Engineer: The target is a surface-adhesin E family protein from Stenotrophomonas maltophilia.

Target sequence: MKRMFFLLIAVAPAMAIAAGDDSRWLSIGRSPSGIETSVDKETVVRSGGNVTVWLRFTNGGKPLPRGDARVTEHKARIRYSCEAMTATYLSQSMHDNKGEYISGGPLSSVDAISPDSVNESVWRLFCTNP

Starting minibinder sequence: MEEEARRLSPEERRRVARAVGDRQDVRIAASGAAELLEALIEAAERGDADEFARVFSQLAERFGFRLEDFLRQ

Predicted complex (target, then binder):
């Protein structure tokens, strides 16, 4: 009787890895205040010396520390110029703890990539590692 | 611009901090300056005009902000 239980256990765990959407977000760092940044591996676009990605900012399941207190997830679409070392902000979206959209829209600003920034970490990950 | 920010009323400082957070958060976060934005918000909430002005001036210099762009929103 006791040995029959070992035969039923071995197979079930393998099914959990098939959830690609849950594993698509690669953490690239955490700020001193606890803001975690992740990149969506599934939507990376490479074109003409540019790399475009979705970033996600989170606070360990708590509200992000500003704006609307319902916002627990801030996503941004950013295009990096690998040679010019610039970040172009294309769009953003804010979501609650159930993943529902709260606000967002198109962006059109550009920054030079600062040392020791999230932008530099992303640029290093995608522009210096073919 | 630091002197101008220091002379804002408490309500104006809270309005500016909210507007910066609402409109520039992605740039500030992606540049690694999220703690400066947090400091700006905290200074506005506790009524610390000197700290607010100092932090806003740093953000404005780094990101090209003009104070008037956040007061009229």
């Amino acid at each position: 009787m006791k040995r029959m239980f070992f035969l039923l256990i071995a197979v079930a765990p393998a099914m959990a890895i098939a959830a690609g959407d849950d594993s698509r977000w690669l953490s690239i760092g955490r700020s001193p205040s606890g803001i975690e940044t992740s990149v969506d591996k599934e939507t990376v676009v490479r074109s003409g010396g540019n790399v475009t990605v979705w970033l996600r900012f989170t606070n360990g399941g708590k509200p992000l520390p500003r704006g609307d207190a319902r916002v627990t997830e801030h996503k941004a679409r950013i295009r990096y110029s690998c040679e010019a070392m610039t970040a172009t902000y294309l769009s953003q979206s804010m979501h609650d703890n159930k993943g529902e959209y709260i606000s967002g829209g198109p962006l059109s600003s550009v920054d030079a990539i600062s040392p020791d920034s999230v932008n530099e970490s992303v640029w290093r990950l995608f522009c210096t590692n073919p | 611009m630091e002197e101008e920010a220091r002379r804002l009323s408490p309500e104006e400082r809270r309005r500016v901090a909210r507007a910066v957070g609402d409109r520039q958060d992605v740039r500030i976060a992606a540049s690694g300056a999220a703690e400066l934005l947090e400091a700006l918000i905290e200074a506005a909430e506790r009524g610390d005009a000197d700290e607010f002005a100092r932090v806003f001036s740093q953000l404005a210099e780094r990101f090209g902000f003009r104070l008037e762009d956040f007061l009229r929103q």

Analyst: All structures and binding outcomes here are computed, not measured.

Engineer: Round one combines binder mutations R27→V, A29→I and L37→I. What do the original residues touch?

Analyst: R27 lies against target Y89 and forms a salt bridge with target D111, while A29 meets target F57 and L37 meets target R66. Predicted affinity decreases sharply. No reliable binding arrangement emerges, and the blame cannot be divided among the three.

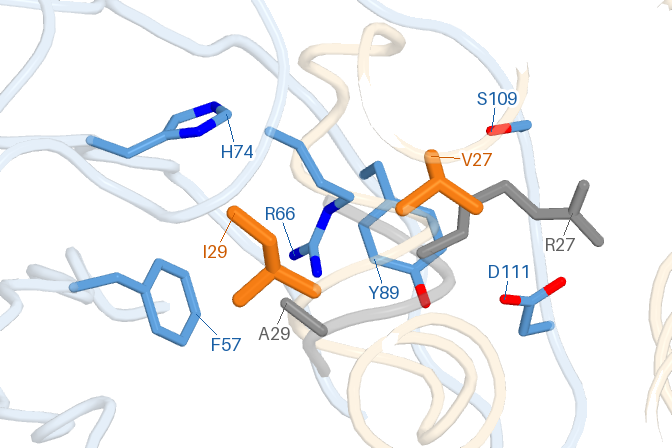
Binder A29→I and R27→V near target F57, Y89 and D111, with old side chains gray, new ones orange and target residues blue. Each close-up shows one of several predicted models, with close polar atoms joined by dashes; the text follows the consensus of the predictions, so the two can differ.

Engineer: What about V26→L, E35→Y and I41→S together?

Analyst: V26 nestles against target A76, Y89 and L107, E35 hydrogen-bonds to target S31 and S33, and I41 touches target R66. The combination is predicted to be harmful, and its placement is uncertain. Leucine may crowd its site, or serine may cover too little surface, but neither is examined alone.

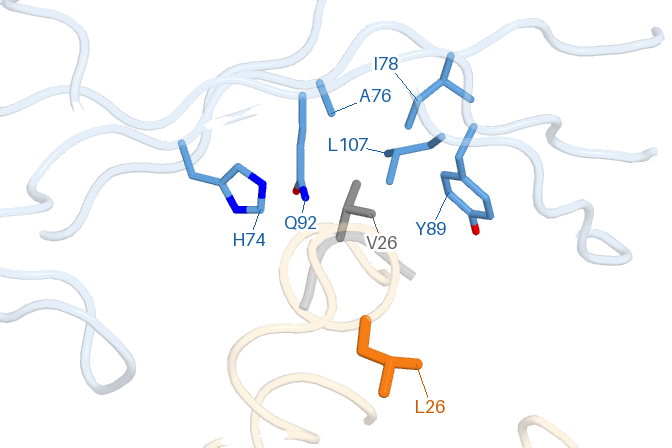
Binder V26→L, overlaid on the parent pose, near target A76, Y89 and L107.

Engineer: And G21→E?

Analyst: G21, in the binder's second helix, has no consistent contact with the target. The variant ranks lower than the parent sequence and has no dependable pose. The contacts do not explain this, though there may be little room for a side chain.

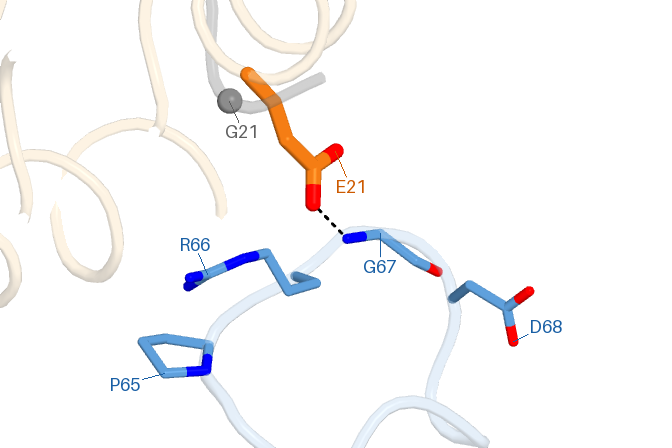
Binder G21→E beside target P65, R66, G67 and D68.

Engineer: How does D25→E fare?

Analyst: D25, a turn further along that helix, rests against target R66 and H74 and pairs its charge with R66. The mutation is predicted to be harmless, but no improvement. Glutamate keeps those contacts and adds a hydrogen bond to H74, which apparently brings little net benefit. The parent sequence stays.

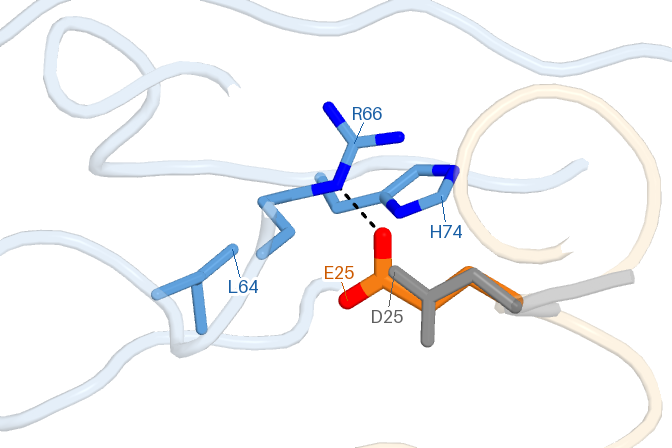
Binder D25→E with target L64, R66 and H74.

Engineer: What happens with E35→V?

Analyst: E35, in the binder's third helix, hydrogen-bonds to target S31 and S33, including the S33 backbone. The predicted effect is negative, with no trustworthy pose. Valine's side chain cannot make those bonds, but its branched shape could also be at fault.

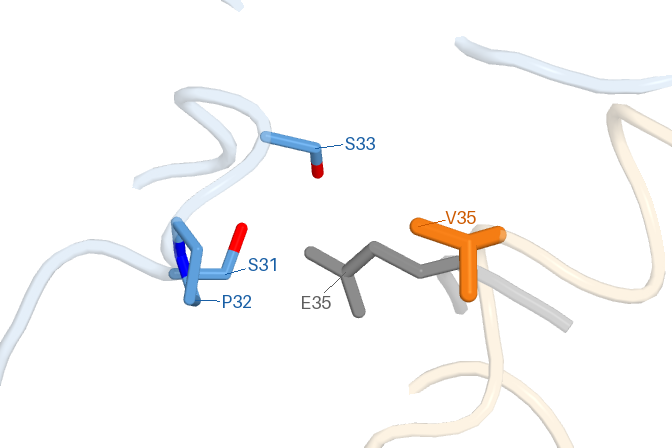
Binder E35→V facing target S31, P32 and S33.

Engineer: Next is A30→G.

Analyst: A30, late in the second helix, makes backbone-to-backbone hydrogen bonds with target V118 and N119. Glycine is expected to reduce affinity greatly, and the binder's position becomes unclear. Glycine has the same backbone bonding groups, so I suspect its flexibility loosens the helix that aligns them.

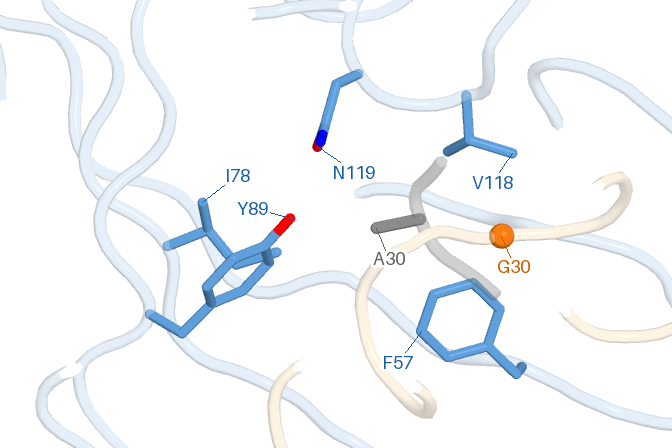
Binder A30→G, overlaid on the parent pose, near target Y89, V118 and N119.

Engineer: What does R27→N do?

Analyst: This replaces the arginine that leans on target Y89 and pairs with target D111. It ranks far lower, without a convincing pose. Asparagine is short and neutral, so it probably offers neither broad contact with the tyrosine ring nor a partner for the acid.

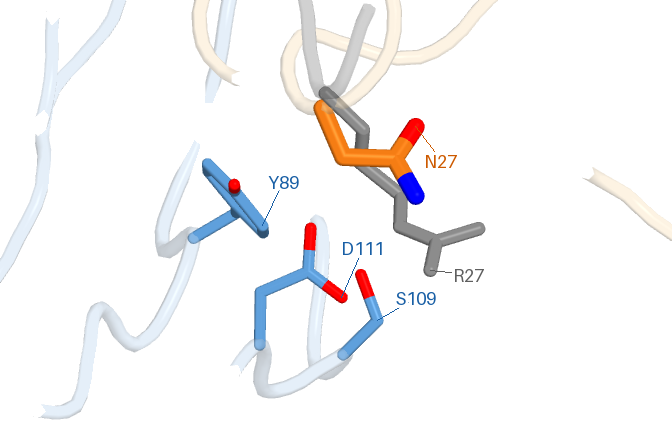
Binder R27→N near target Y89, S109 and D111.

Engineer: And G32→Y?

Analyst: G32 sits in the binder loop between the second and third helices, only grazing target V118. The predicted effect is strongly negative, and no clear pose remains. Such a faint contact explains little. Glycine can adopt backbone angles that other residues resist, and this turn may need them.

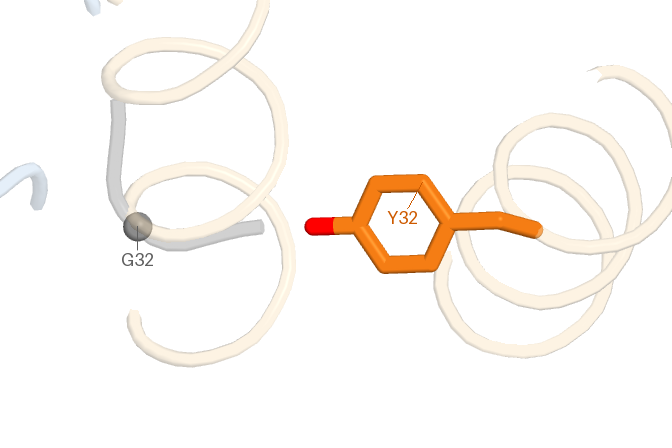
Binder G32→Y, overlaid on the parent pose, with no target residue close enough to draw.

Engineer: How about E35→P?

Analyst: Again the glutamate bonded to target S31 and S33 is replaced. Predicted affinity is essentially unchanged, so the parent sequence stays. Proline makes no lasting target contact, while binder R27 gains one with target S109. Those hydrogen bonds therefore look dispensable. Proline often suits the beginning of a helix, which might explain why it fares better than valine.

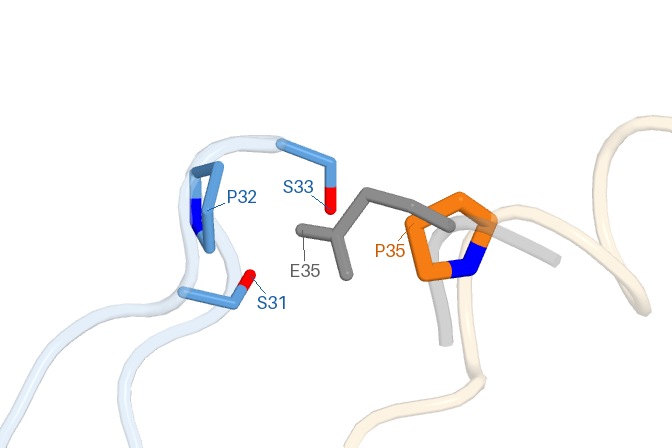
Binder E35→P beside target S31, P32 and S33.

Engineer: This round changes the binder with V26→H, S31→N and E38→Q.

Analyst: V26 contacts target A76, Y89 and L107, binder S31 brushes target Y89, D111, S117 and N119, and E38 lies on target P65. Predicted affinity decreases steeply, leaving the arrangement unresolved. A polar histidine could be ill suited to that largely nonpolar patch, though the other mutations may contribute.

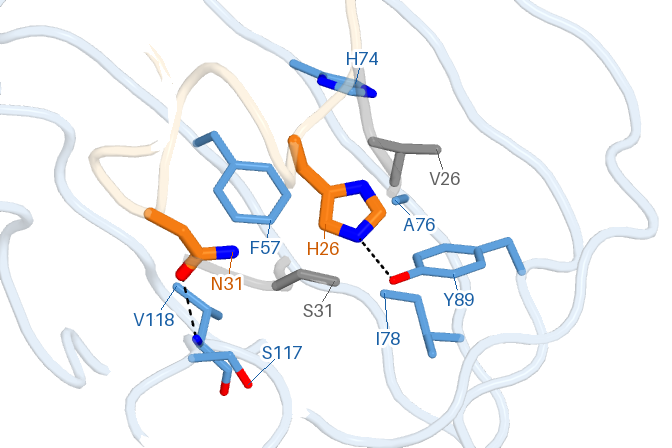
Binder V26→H and S31→N near target A76, Y89, S117 and V118.

Engineer: What about E35→Y, E38→R and R62→P?

Analyst: E35 bonds to the two target serines and E38 touches target P65. R62, in the binder's fourth helix, makes no regular target contact. The set is predicted to be very harmful, with no credible pose. Proline within a helix could disturb the fold, but the two interface changes are also candidates.

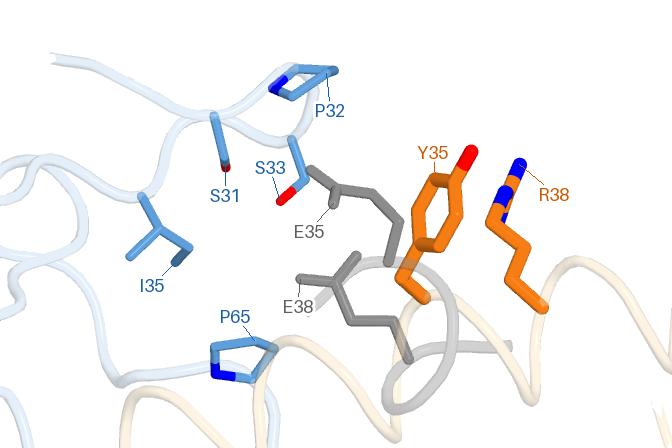
Binder E35→Y and E38→R, overlaid on the parent pose, near target S31, S33 and P65.

Engineer: And V26→P, R27→K and E38→L?

Analyst: V26 and R27 both press on target Y89, R27 also pairs with target D111, and E38 meets target P65. This variant ranks much lower and cannot be placed reliably. Lysine preserves the charge, but proline may distort the main contact helix. No single cause is established.

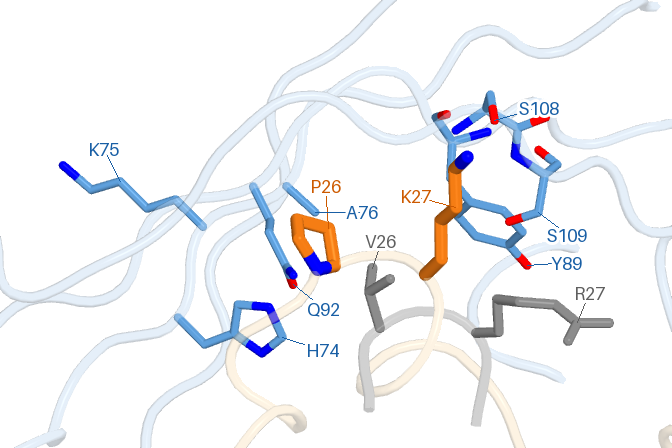
Binder V26→P and R27→K, overlaid on the parent pose, near target A76, Y89 and S109.

Engineer: What is the effect of D22→G?

Analyst: D22, in the second helix, only skims target Q92. Its replacement is expected to reduce affinity, and the pose is uncertain. That slight contact hardly accounts for the loss; glycine may simply make the helix less stable.

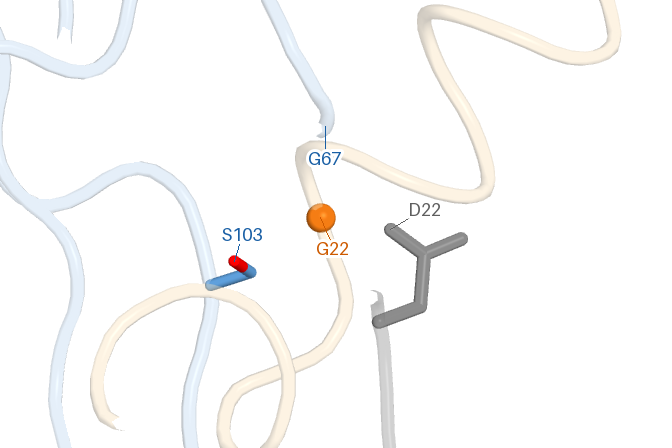
Binder D22→G, overlaid on the parent pose, near target G67 and S103.

Engineer: How does E38→I do?

Analyst: E38 extends from the third helix onto P65, in a target loop. The mutation is predicted to be helpful, and this variant becomes the parent sequence. Isoleucine touches the same proline, whose nonpolar ring probably suits a hydrocarbon side chain better than a charged one.

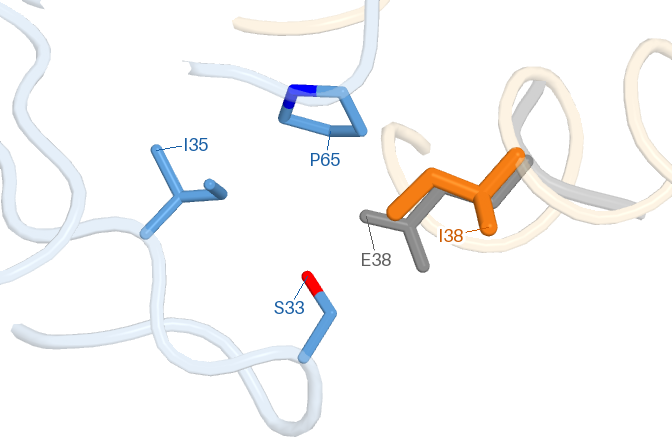
Binder E38→I with target S33, I35 and P65.

Engineer: With I38 in place, what about V26→F, A30→L and E35→V?

Analyst: V26 now contacts target H74 and Y89, A30 keeps its backbone bonds to target V118 and N119, and E35 still bonds to the target serines. The predicted effect is heavily negative, with no settled pose. E35→V was already unfavorable alone, and the two larger side chains may hold the second helix away from the target.

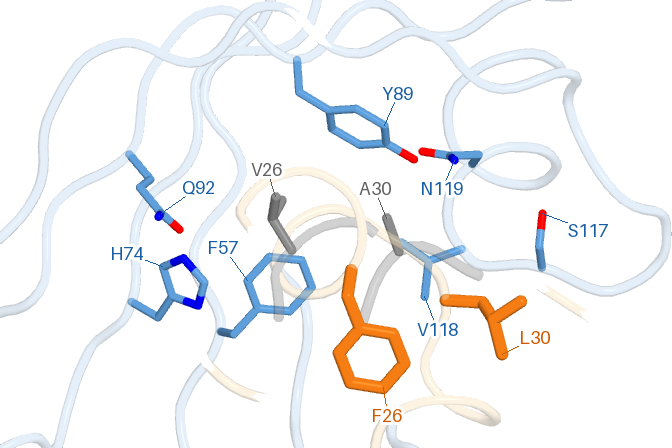
Binder A30→L and V26→F, overlaid on the parent pose, near target F57, Y89, V118 and N119.

Engineer: Next come binder mutations D25→E, A30→I and S31→G.

Analyst: D25 has a salt bridge to target R66 and now a hydrogen bond to target H74. A30 bonds to target V118 and N119, and binder S31 lightly touches target S117 and V118. Predicted affinity falls a long way, and the placement is doubtful. Since D25→E was neutral in the earlier parent sequence, suspicion falls on bulk at 30 or flexibility at 31.

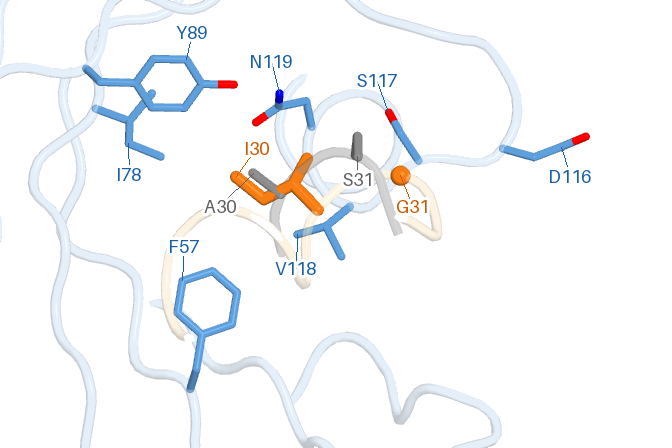
Binder A30→I and S31→G, overlaid on the parent pose, near target S117, V118 and N119.

Engineer: What about D25→G?

Analyst: That removes the aspartate engaging target R66 and H74. Predicted affinity increases greatly, making this the new parent sequence. Glycine hardly contacts R66, but the backbone of binder G21 now hydrogen-bonds to it. Binder D22 also reaches target M94, and V26 reaches target F57. Removing the acid may let the helix seat better and avoid the cost of stripping water from a charge.

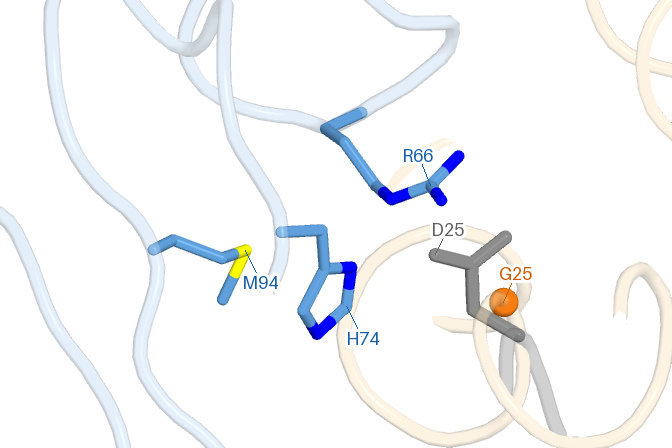
Binder D25→G near target R66, H74 and M94.

Engineer: And G25→F, R27→Y and A29→V on that sequence?

Analyst: G25 is scarcely in contact with target R66. R27 lies against target Y89, S109 and D111, with its salt bridge to D111, and A29 touches target F57. Together the mutations are expected to enhance affinity, and all are kept.

F25 spreads across target F57, L64, P65 and H74. Y27 retains Y89 and S109 without the salt bridge, and V29 stays on F57. Binder D22 trades target Q92 and M94 for G67 and the D68 backbone, A30 gains contact with target Y89, and G21 loses its bond to target R66. Broader nonpolar contact plausibly drives the gain, though no one mutation can be credited.

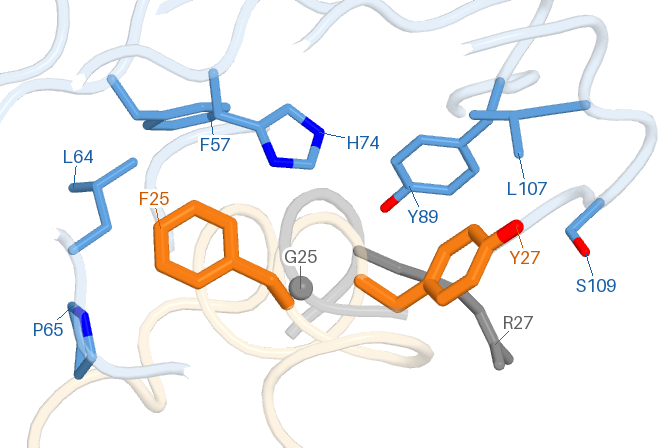
Binder R27→Y and G25→F among target F57, L64, P65, H74, Y89 and S109.

Engineer: Which design is best overall?

Analyst: That one, which carries D25→F, R27→Y, A29→V and E38→I relative to the start. It ranks far higher than the starting design, and its interface is predicted with confidence.

Final sequence: MEEEARRLSPEERRRVARAVGDRQFVYIVASGAAELLIALIEAAERGDADEFARVFSQLAERFGFRLEDFLRQ

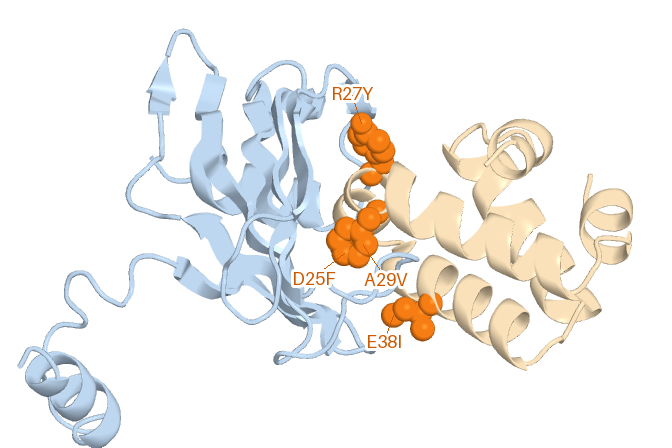
The final complex, with the target pale blue, the binder pale orange and side chains that differ from the start as orange spheres.

Engineer: So what does this target want from a binder?

Analyst: The predictions favor a largely nonpolar second helix covering target F57 and Y89. In the best design, binder position 25 is aromatic and 26 and 29 are valines. An acid at 25 looks costly despite its salt bridge. Position 27 seems to need a large side chain against target Y89, but not necessarily a charge. Alanine is favored at 30, where the backbone bonds to target V118 and N119.

Around the edges, binder I38 and I41 cover target P65, and D22 makes polar contacts with the target's R66–D68 loop. Position 35 accepts glutamate or proline better than valine.

The predictions argue for keeping binder glycines 21 and 32, and against glycine at 22 or 30 and asparagine at 27. Larger residues at 26 or 30 also look risky, though that evidence comes only from combined mutations.